# Redesigning a nanobody against a Leptospira DUF86 protein

The target is a DUF86 domain-containing protein from Leptospira.

Target sequence: MPRDIIVLIEDILKAIDEIFEFVNDITDLNQYRNDVLRKRAVERNLEIIGEVVKKIPDSIKFKNPDVEWRQIAGLRDFIAHGYFEIDDEIIWNTVQVHLKPFRERIKLIQNQV

Starting nanobody, numbered sequentially rather than by an antibody scheme: EVQLVESGGGLVQPGRSLTLSCAASGFTFIPGGMGWYRQAPGKQRELVAAIGNRRTKYADSVKGRFTISRDNAKNSIYLQMNSLRPEDTALYYCARSVDPTSLDSFDYWGQGTQVTVSS

The two are predicted to dock like this:
């Protein structure tokens, strides 16, 4: 597989693992909501994930059609343009419920390349 | 593909209630905008209710009787339908947008669940 896809996958995994580190001592939504520095760090890494996913080859995305690639690729736009409309609860819930399953899926894709 | 699965339809008497459910399958990352449409025989599909990040929208014909709600952890929406009338009889479709703020533009559609209101 091309070196670029390996780097892209590693960048996604790194961004995810950093999010876990940013929030590792935050225990609930109210604590998250009030920690502006951690919120901005999480949001920035979600935007990075979106930008990297835009660069993932269509051949990989086609092999994994149950992943909502279009939404992930649009994360920067959703966060930047919907800033006052994106609820902190949605971001917190994504981190708590969806990010680990997504990470495991990216690990499986890593094994395919 | 990400798929939408509706459930909860059935045959009910007028004045009764039903709750419809819709779940997005696959690996969704954040909740998208979601909504309910319905299509009665011989009629065009119409919006019933939609829910985005901070806003909801209802068709005038259902305001006060139907309530849309969302479970963000499950990427699911619900439609509580109270005081059902024969004119609510339709195939009810779930719709989803990748944009979490969208109330009027949808990318995915379910197969539909039938609601029949009759004596």
């Amino acid at each position: 597989m091309p070196r670029d896809i390996i780097v892209l996958i590693e960048d996604i995994l790194k961004a995810i693992d950093e999010i876990f580190e940013f929030v590792n001592d935050i225990t609930d939504l109210n604590q998250y909501r009030n920690d502006v520095l951690r919120k901005r760090a999480v949001e920035r890494n979600l935007e990075i994930i979106g930008e990297v996913v835009k660069k993932i080859p269509d051949s990989i995305k086609f092999k994994n059609p149950d992943v909502e690639w279009r939404q992930i690729a649009g994360l920067r736009d959703f966060i930047a343009h919907g800033y006052f409309e994106i609820d902190d609860e949605i971001i917190w819930n994504t981190v708590q419920v969806h990010l680990k399953p997504f990470r495991e899926r990216i690990k499986l894709i890593q094994n395919q390349v | 593909e990400v798929q939408l699965v509706e459930s909860g339809g059935g045959l009910v008497q007028p004045g009764r209630s039903l709750t419809l459910s819709c779940a997005a399958s696959g690996f969704t990352f954040i909740p998208g905008g979601m909504g309910w449409y319905r299509q009665a025989p011989g009629k065009q599909r119409e919006l019933v209710a939609a829910i985005g990040n901070r806003r909801t929208k209802y068709a005038d014909s259902v305001k006060g009787r139907f309530t849309i709600s969302r479970d963000n952890a499950k990427n699911s929406i619900y439609l509580q339908m109270n005081s059902l009338r024969p004119e609510d009889t339709a195939l009810y479709y779930c719709a989803r947008s990748v944009d979490p703020t969208s109330l009027d533009s949808f990318d995915y559609w379910g197969q539909g669940t039938q609601v029949t209101v009759s004596s």

All structures and binding outcomes here are computed predictions, not measurements.

## CDR1 and its neighbouring loops

What happens when the binder takes F27Y, F29V and D99S together? In CDR1, Phe27 pairs its backbone with target Asp66 and Glu68, and Phe29 occupies a hydrophobic pocket that includes target Ile72, Leu75, Leu99 and Phe102. In CDR3, Asp99 rests against target Phe78.

The variant scores far above the start and becomes the parent for further swaps. Tyr27 keeps the backbone pairing and adds target Phe102, Val29 stays in the pocket, and Ser99 has no stable partner. Binder Thr28 gains a hydrogen bond to target Gln71. A smaller pocket residue may let the loop settle better, though no swap is isolated.

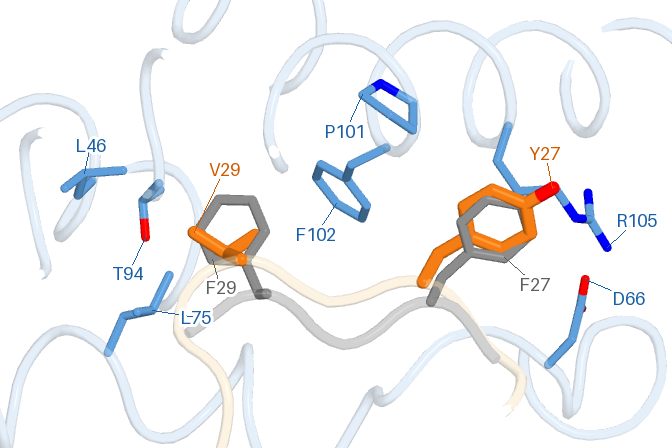
F29V and F27Y near target Leu75, Thr94 and Phe102, with old side chains gray, new ones orange and target residues blue. Dashes in these pictures mark polar contacts in a single prediction; the discussion ignores those that don't recur across predictions.

How do R54L and S105N fare? Arg54 in CDR2 forms a salt bridge with target Asp87, while Ser105 in CDR3 makes no lasting contact.

The pair is predicted to be neutral, so the parent stays. Leu54 lies against target Glu85 and Asp87, and Asn105 remains unengaged. The salt bridge seems dispensable.

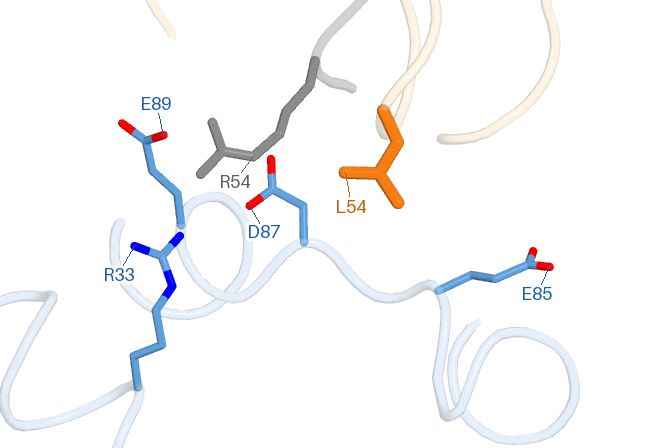
R54L beside target Glu85 and Asp87.

What if R54L comes with Y27F and V29F? These restore the original rings where binder Tyr27 meets target Pro101 and Phe102 and Val29 sits in the pocket.

Predicted affinity is far lower, and no reliable binding pose emerges. Since R54L was tolerated before, suspicion falls on the CDR1 reversals.

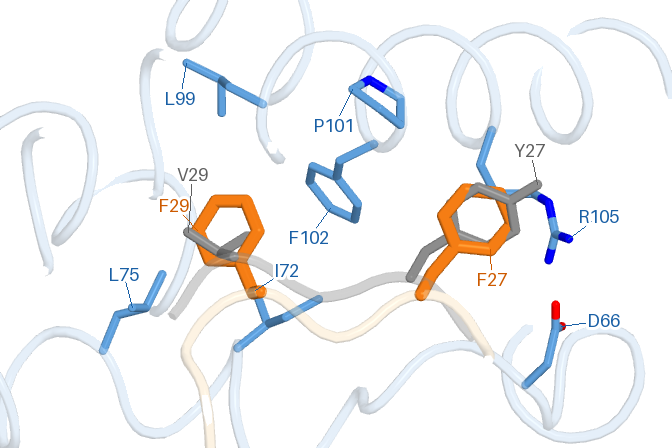
V29F and Y27F among target Ile72, Leu75, Pro101 and Phe102.

What do R96G and S99D do in CDR3? Binder Arg96 forms a salt bridge with target Glu68, whereas Ser99 has no consistent contact.

They are expected to hurt greatly, leaving the binder's placement uncertain. Removing a positive charge and adding a negative one may suit this acidic site poorly, and glycine could loosen the loop.

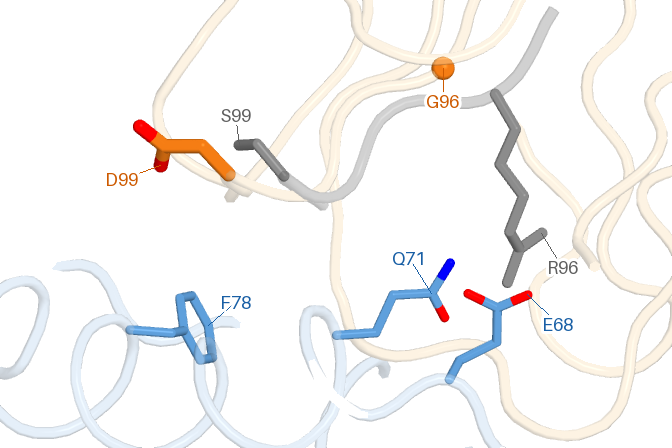
R96G and S99D with target Glu68, Gln71 and Phe78.

## CDR2 and the middle of CDR1

Does pairing G52A with R54L change anything? Binder Gly52 has no regular target partner, and Arg54 still pairs with target Asp87.

This variant scores above the parent and replaces it. Ala52 stays off the target, and Leu54 leans on target Asp87. Binder Thr28 gains a hydrogen bond to target Glu68 and contact with His98, while binder Ile30 reaches target Ile79. Given the earlier neutral result with R54L, alanine may help by restricting the backbone, although it is never tested alone.

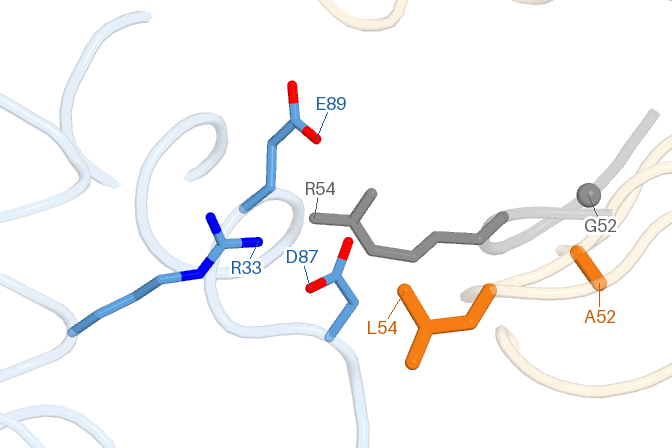
R54L and G52A with target Arg33, Asp87 and Glu89.

How does this parent take T28L, I30L and N53V? Its Thr28 hydrogen-bonds to target Glu68 and Gln71, its Ile30 touches target Leu75, Ile79 and Ile86, and its Asn53 bonds to the target backbone at Glu85 and Asp87.

The set is predicted to be deleterious. Leu28 and Val53 still touch the target but lose those hydrogen bonds, and Leu30 shifts toward target Phe78. Hydrophobic contact probably fails to repay the lost polar bonds.

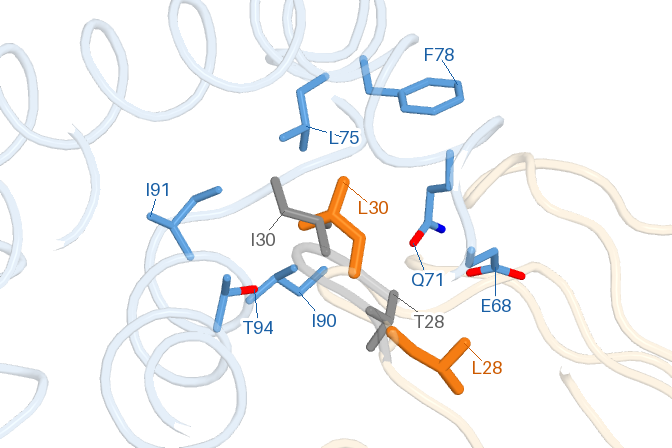
I30L and T28L near target Glu68, Gln71, Leu75 and Phe78.

What about T28K and N53L? Again, binder Thr28 starts out bonded to target Glu68 and Gln71, and binder Asn53 to the backbone of the target's acidic loop.

The variant scores far below the parent and has no dependable pose. Lysine might seem a match for glutamate, but it may be too long here, and leucine's side chain cannot hydrogen-bond.

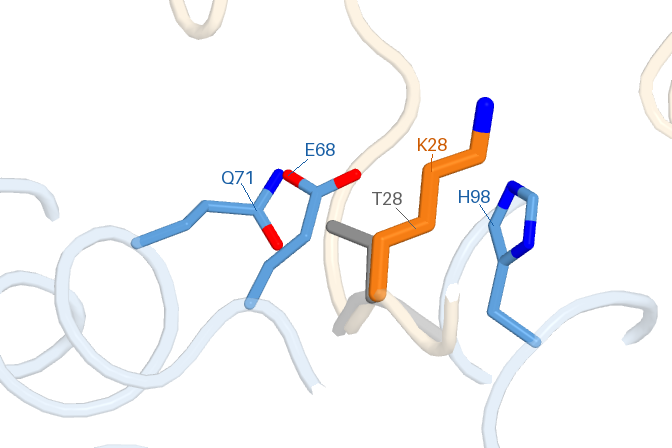
T28K with target Glu68, Gln71 and His98.

## The loop prolines and the hydrophobic pocket

What follows from G26N and P31F? Binder Gly26 only grazes target Asp66, and binder Pro31 sits against target His98.

The swaps are predicted to be strongly deleterious, with no trustworthy structure to inspect. Glycine and proline have distinctive backbone preferences, so replacing both may distort CDR1.

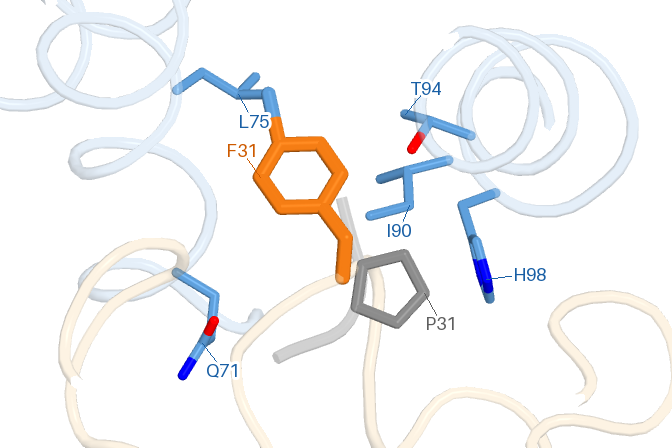
P31F near target Ile90, Thr94 and His98.

How about exchanging a proline in each of two loops, with P31T and P100I? Binder Pro31 meets target His98, while Pro100 in CDR3 meets target Phe78 and Ile86.

Predicted affinity is about unchanged, and the parent is kept. Thr31 brushes target Ile90 and His98, and Ile100 contacts target Leu75 and Phe78. CDR1 loses some hydrogen bonding, perhaps offset by a new salt bridge from the binder's framework Arg70 to target Asp87. Neither proline appears indispensable.

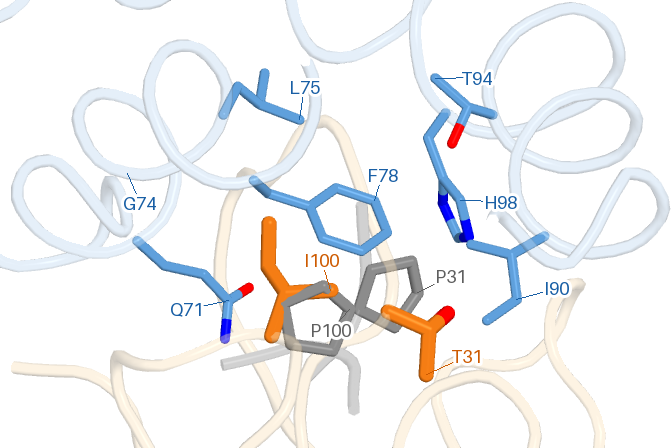
P100I and P31T with target Leu75, Phe78, Ile90 and His98.

Where do V29Y, R55W and Y108R lead? In the binder, Val29 fills the pocket, Arg55 lies on target Phe84, and Tyr108 skims target Glu68 and Arg70.

The result scores far below the parent, without a credible pose. Tyrosine may be too large and polar for the pocket, though the other swaps could contribute.

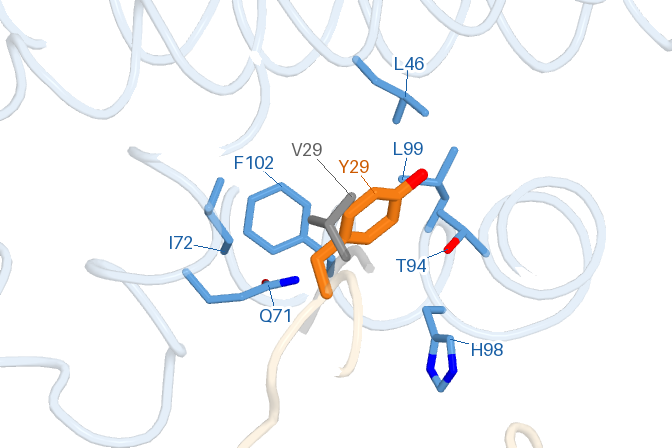
V29Y laid onto the parent's pose, among target Ile72, Leu99 and Phe102.

What if Y108R is paired with S99A instead? In this parent, Ser99 touches target Phe78, and Tyr108 makes only glancing contact with target Glu68 and Arg70.

The pair is expected to hurt. Ala99 leaves target Phe78 and scarcely reaches Gln71, while Arg108 finds no steady partner. These small contact changes do not clearly explain the loss.

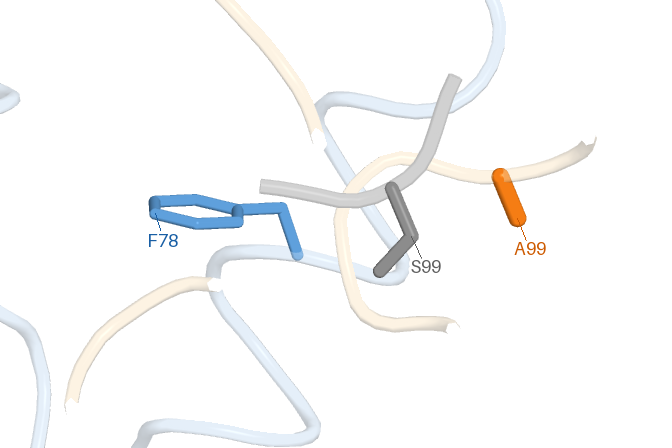
S99A beside target Phe78.

What comes of restoring two starting residues through V29F and L54R? Binder Val29 contacts the pocket's leucines, isoleucine and phenylalanine, and binder Leu54 touches target Asp87.

Predicted affinity is much lower. Phe29 keeps the pocket contacts and adds packing against target Thr94, and Arg54 bonds to the backbone of target Ile86. Yet binder Thr28 and Pro31 lose target His98, and binder Ile30 loses target Ile79. Since arginine and leucine performed similarly at 54 earlier, the ring is the likelier cause, perhaps displacing its neighbours.

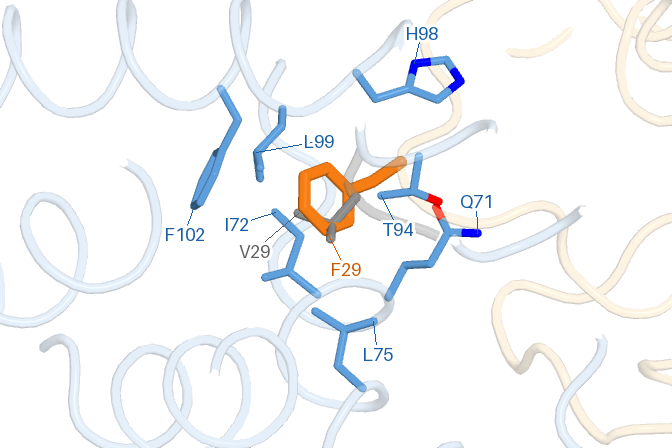
V29F among target Ile72, Leu75, Thr94 and Phe102.

How do the polar swaps V29S and P100N compare? They replace the binder's pocket valine and the proline facing target Phe78 and Ile86.

They are expected to hurt severely, and the complex cannot be placed with confidence. Both put water-loving groups against hydrophobic surfaces, which is probably costly.

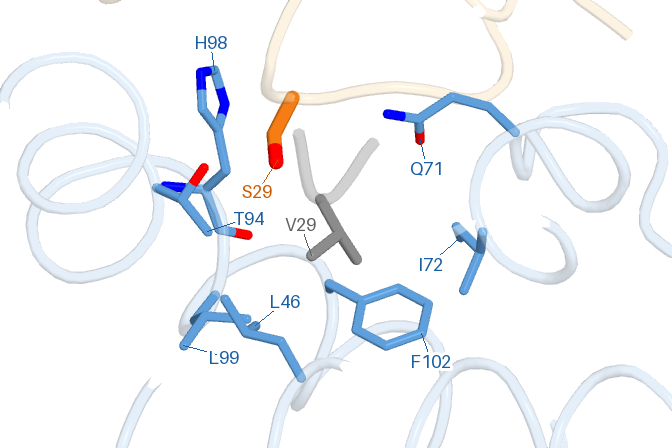
V29S overlaid on the parent's pose, near target Ile72, Leu99 and Phe102.

## Around target Glu68, Gln71 and His98

What is the effect of P31V and Y108M? Binder Pro31 rests on target His98, and binder Tyr108 lightly touches target Glu68 and Arg70.

The variant scores far below the parent. Val31 only grazes target Gln71 and Ile90, Met108 has no stable contact, and CDR1 loses hydrogen bonds to target Glu68 and Gln71. The neutral variant containing P31T lost those bonds too, so they cannot alone explain the drop. Tyr108 may have a structural role.

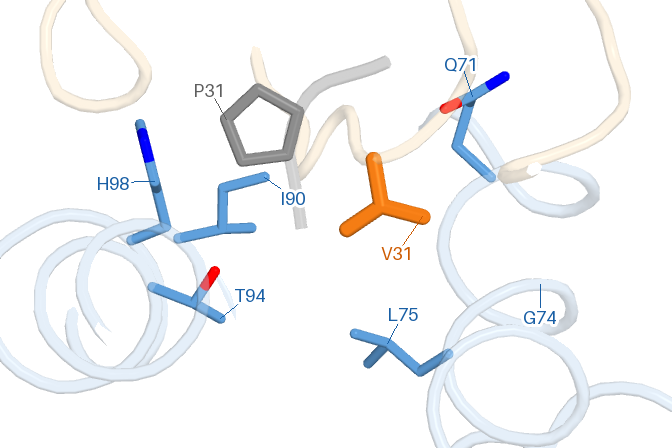
P31V with target Gln71, Ile90 and His98.

What do T28R, P31H and L54N bring? Binder Thr28 bonds to target Glu68 and Gln71, binder Pro31 touches target His98, and binder Leu54 touches target Asp87.

Together they are predicted to be highly deleterious, and no convincing pose remains. The larger side chains may crowd CDR1 against the target.

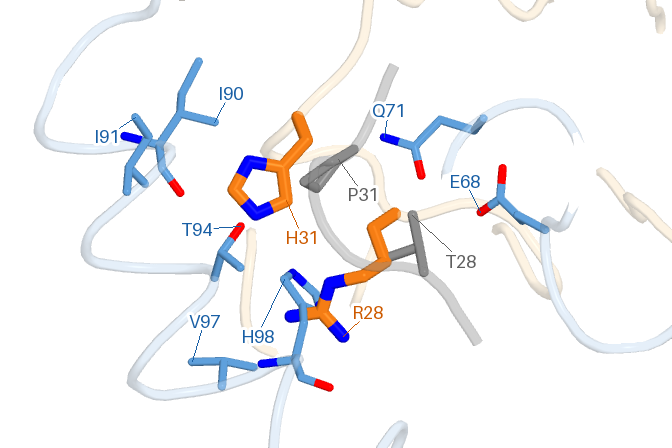
T28R and P31H laid onto the parent's pose, near target Glu68, Gln71 and His98.

And what of T28Q with V98Y? The first replaces the threonine bonded to target Glu68 and Gln71, and the second a CDR3 valine lying against target Arg70 and Gln71.

Predicted affinity is lower. Gln28 touches target Glu68 but makes neither hydrogen bond. Tyr98 retains only target Arg70, which loses its salt bridge to binder Asp107. Glutamine may be too long to mimic threonine, and the ring may disturb the charge pair.

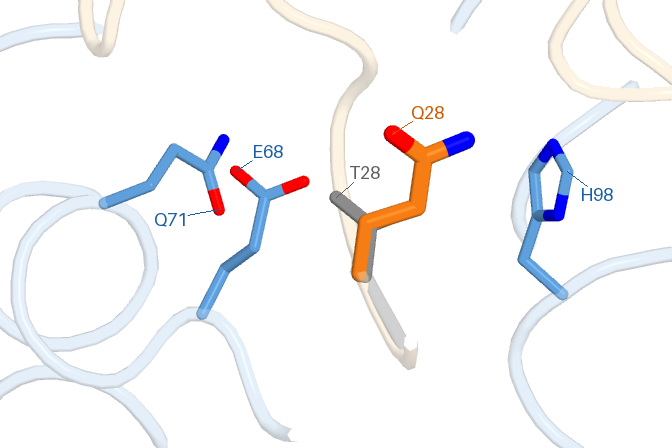
T28Q beside target Glu68, Gln71 and His98.

## The whole interface

The best design carries F27Y, F29V, G52A, R54L and D99S. It scores far above the start, and its modelled interface is moderately confident.

Final sequence: EVQLVESGGGLVQPGRSLTLSCAASGYTVIPGGMGWYRQAPGKQRELVAAIANLRTKYADSVKGRFTISRDNAKNSIYLQMNSLRPEDTALYYCARSVSPTSLDSFDYWGQGTQVTVSS

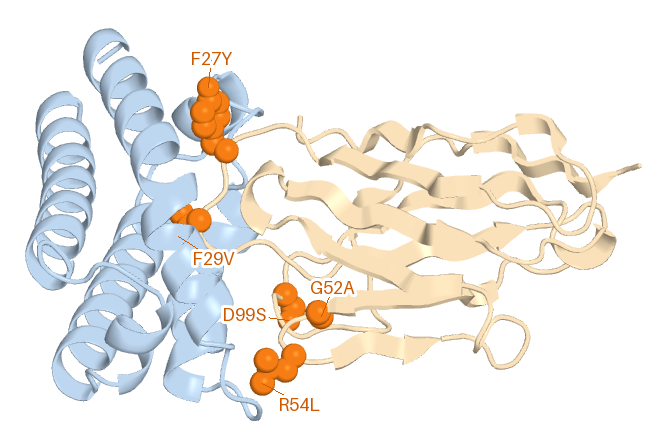
The final complex, with the target pale blue, the binder pale orange and side chains that differ from the start as orange spheres.

The predictions favor a binder centred on CDR1. Tyr27 pairs its backbone with target Asp66 and Glu68, the short, polar Thr28 bonds to target Glu68 and Gln71, and Ile30 covers target Leu75 and Ile79. The pocket seems to prefer a compact hydrophobic residue such as valine at binder position 29.

In CDR2, they favor Ala52 with Leu54, alongside Asn53 bonding to the target backbone. In CDR3, they favor keeping Arg96 and Asp107 opposite target Glu68 and Arg70, a nonpolar residue at 100 against target Phe78, and Tyr108.

Because the swaps came in groups, individual blame is tentative. Still, the predictions argue against aromatic or polar residues at binder position 29, longer side chains at 28, aromatic rings at 31, hydrophobic replacements at 53, and giving up Arg96 or Tyr108.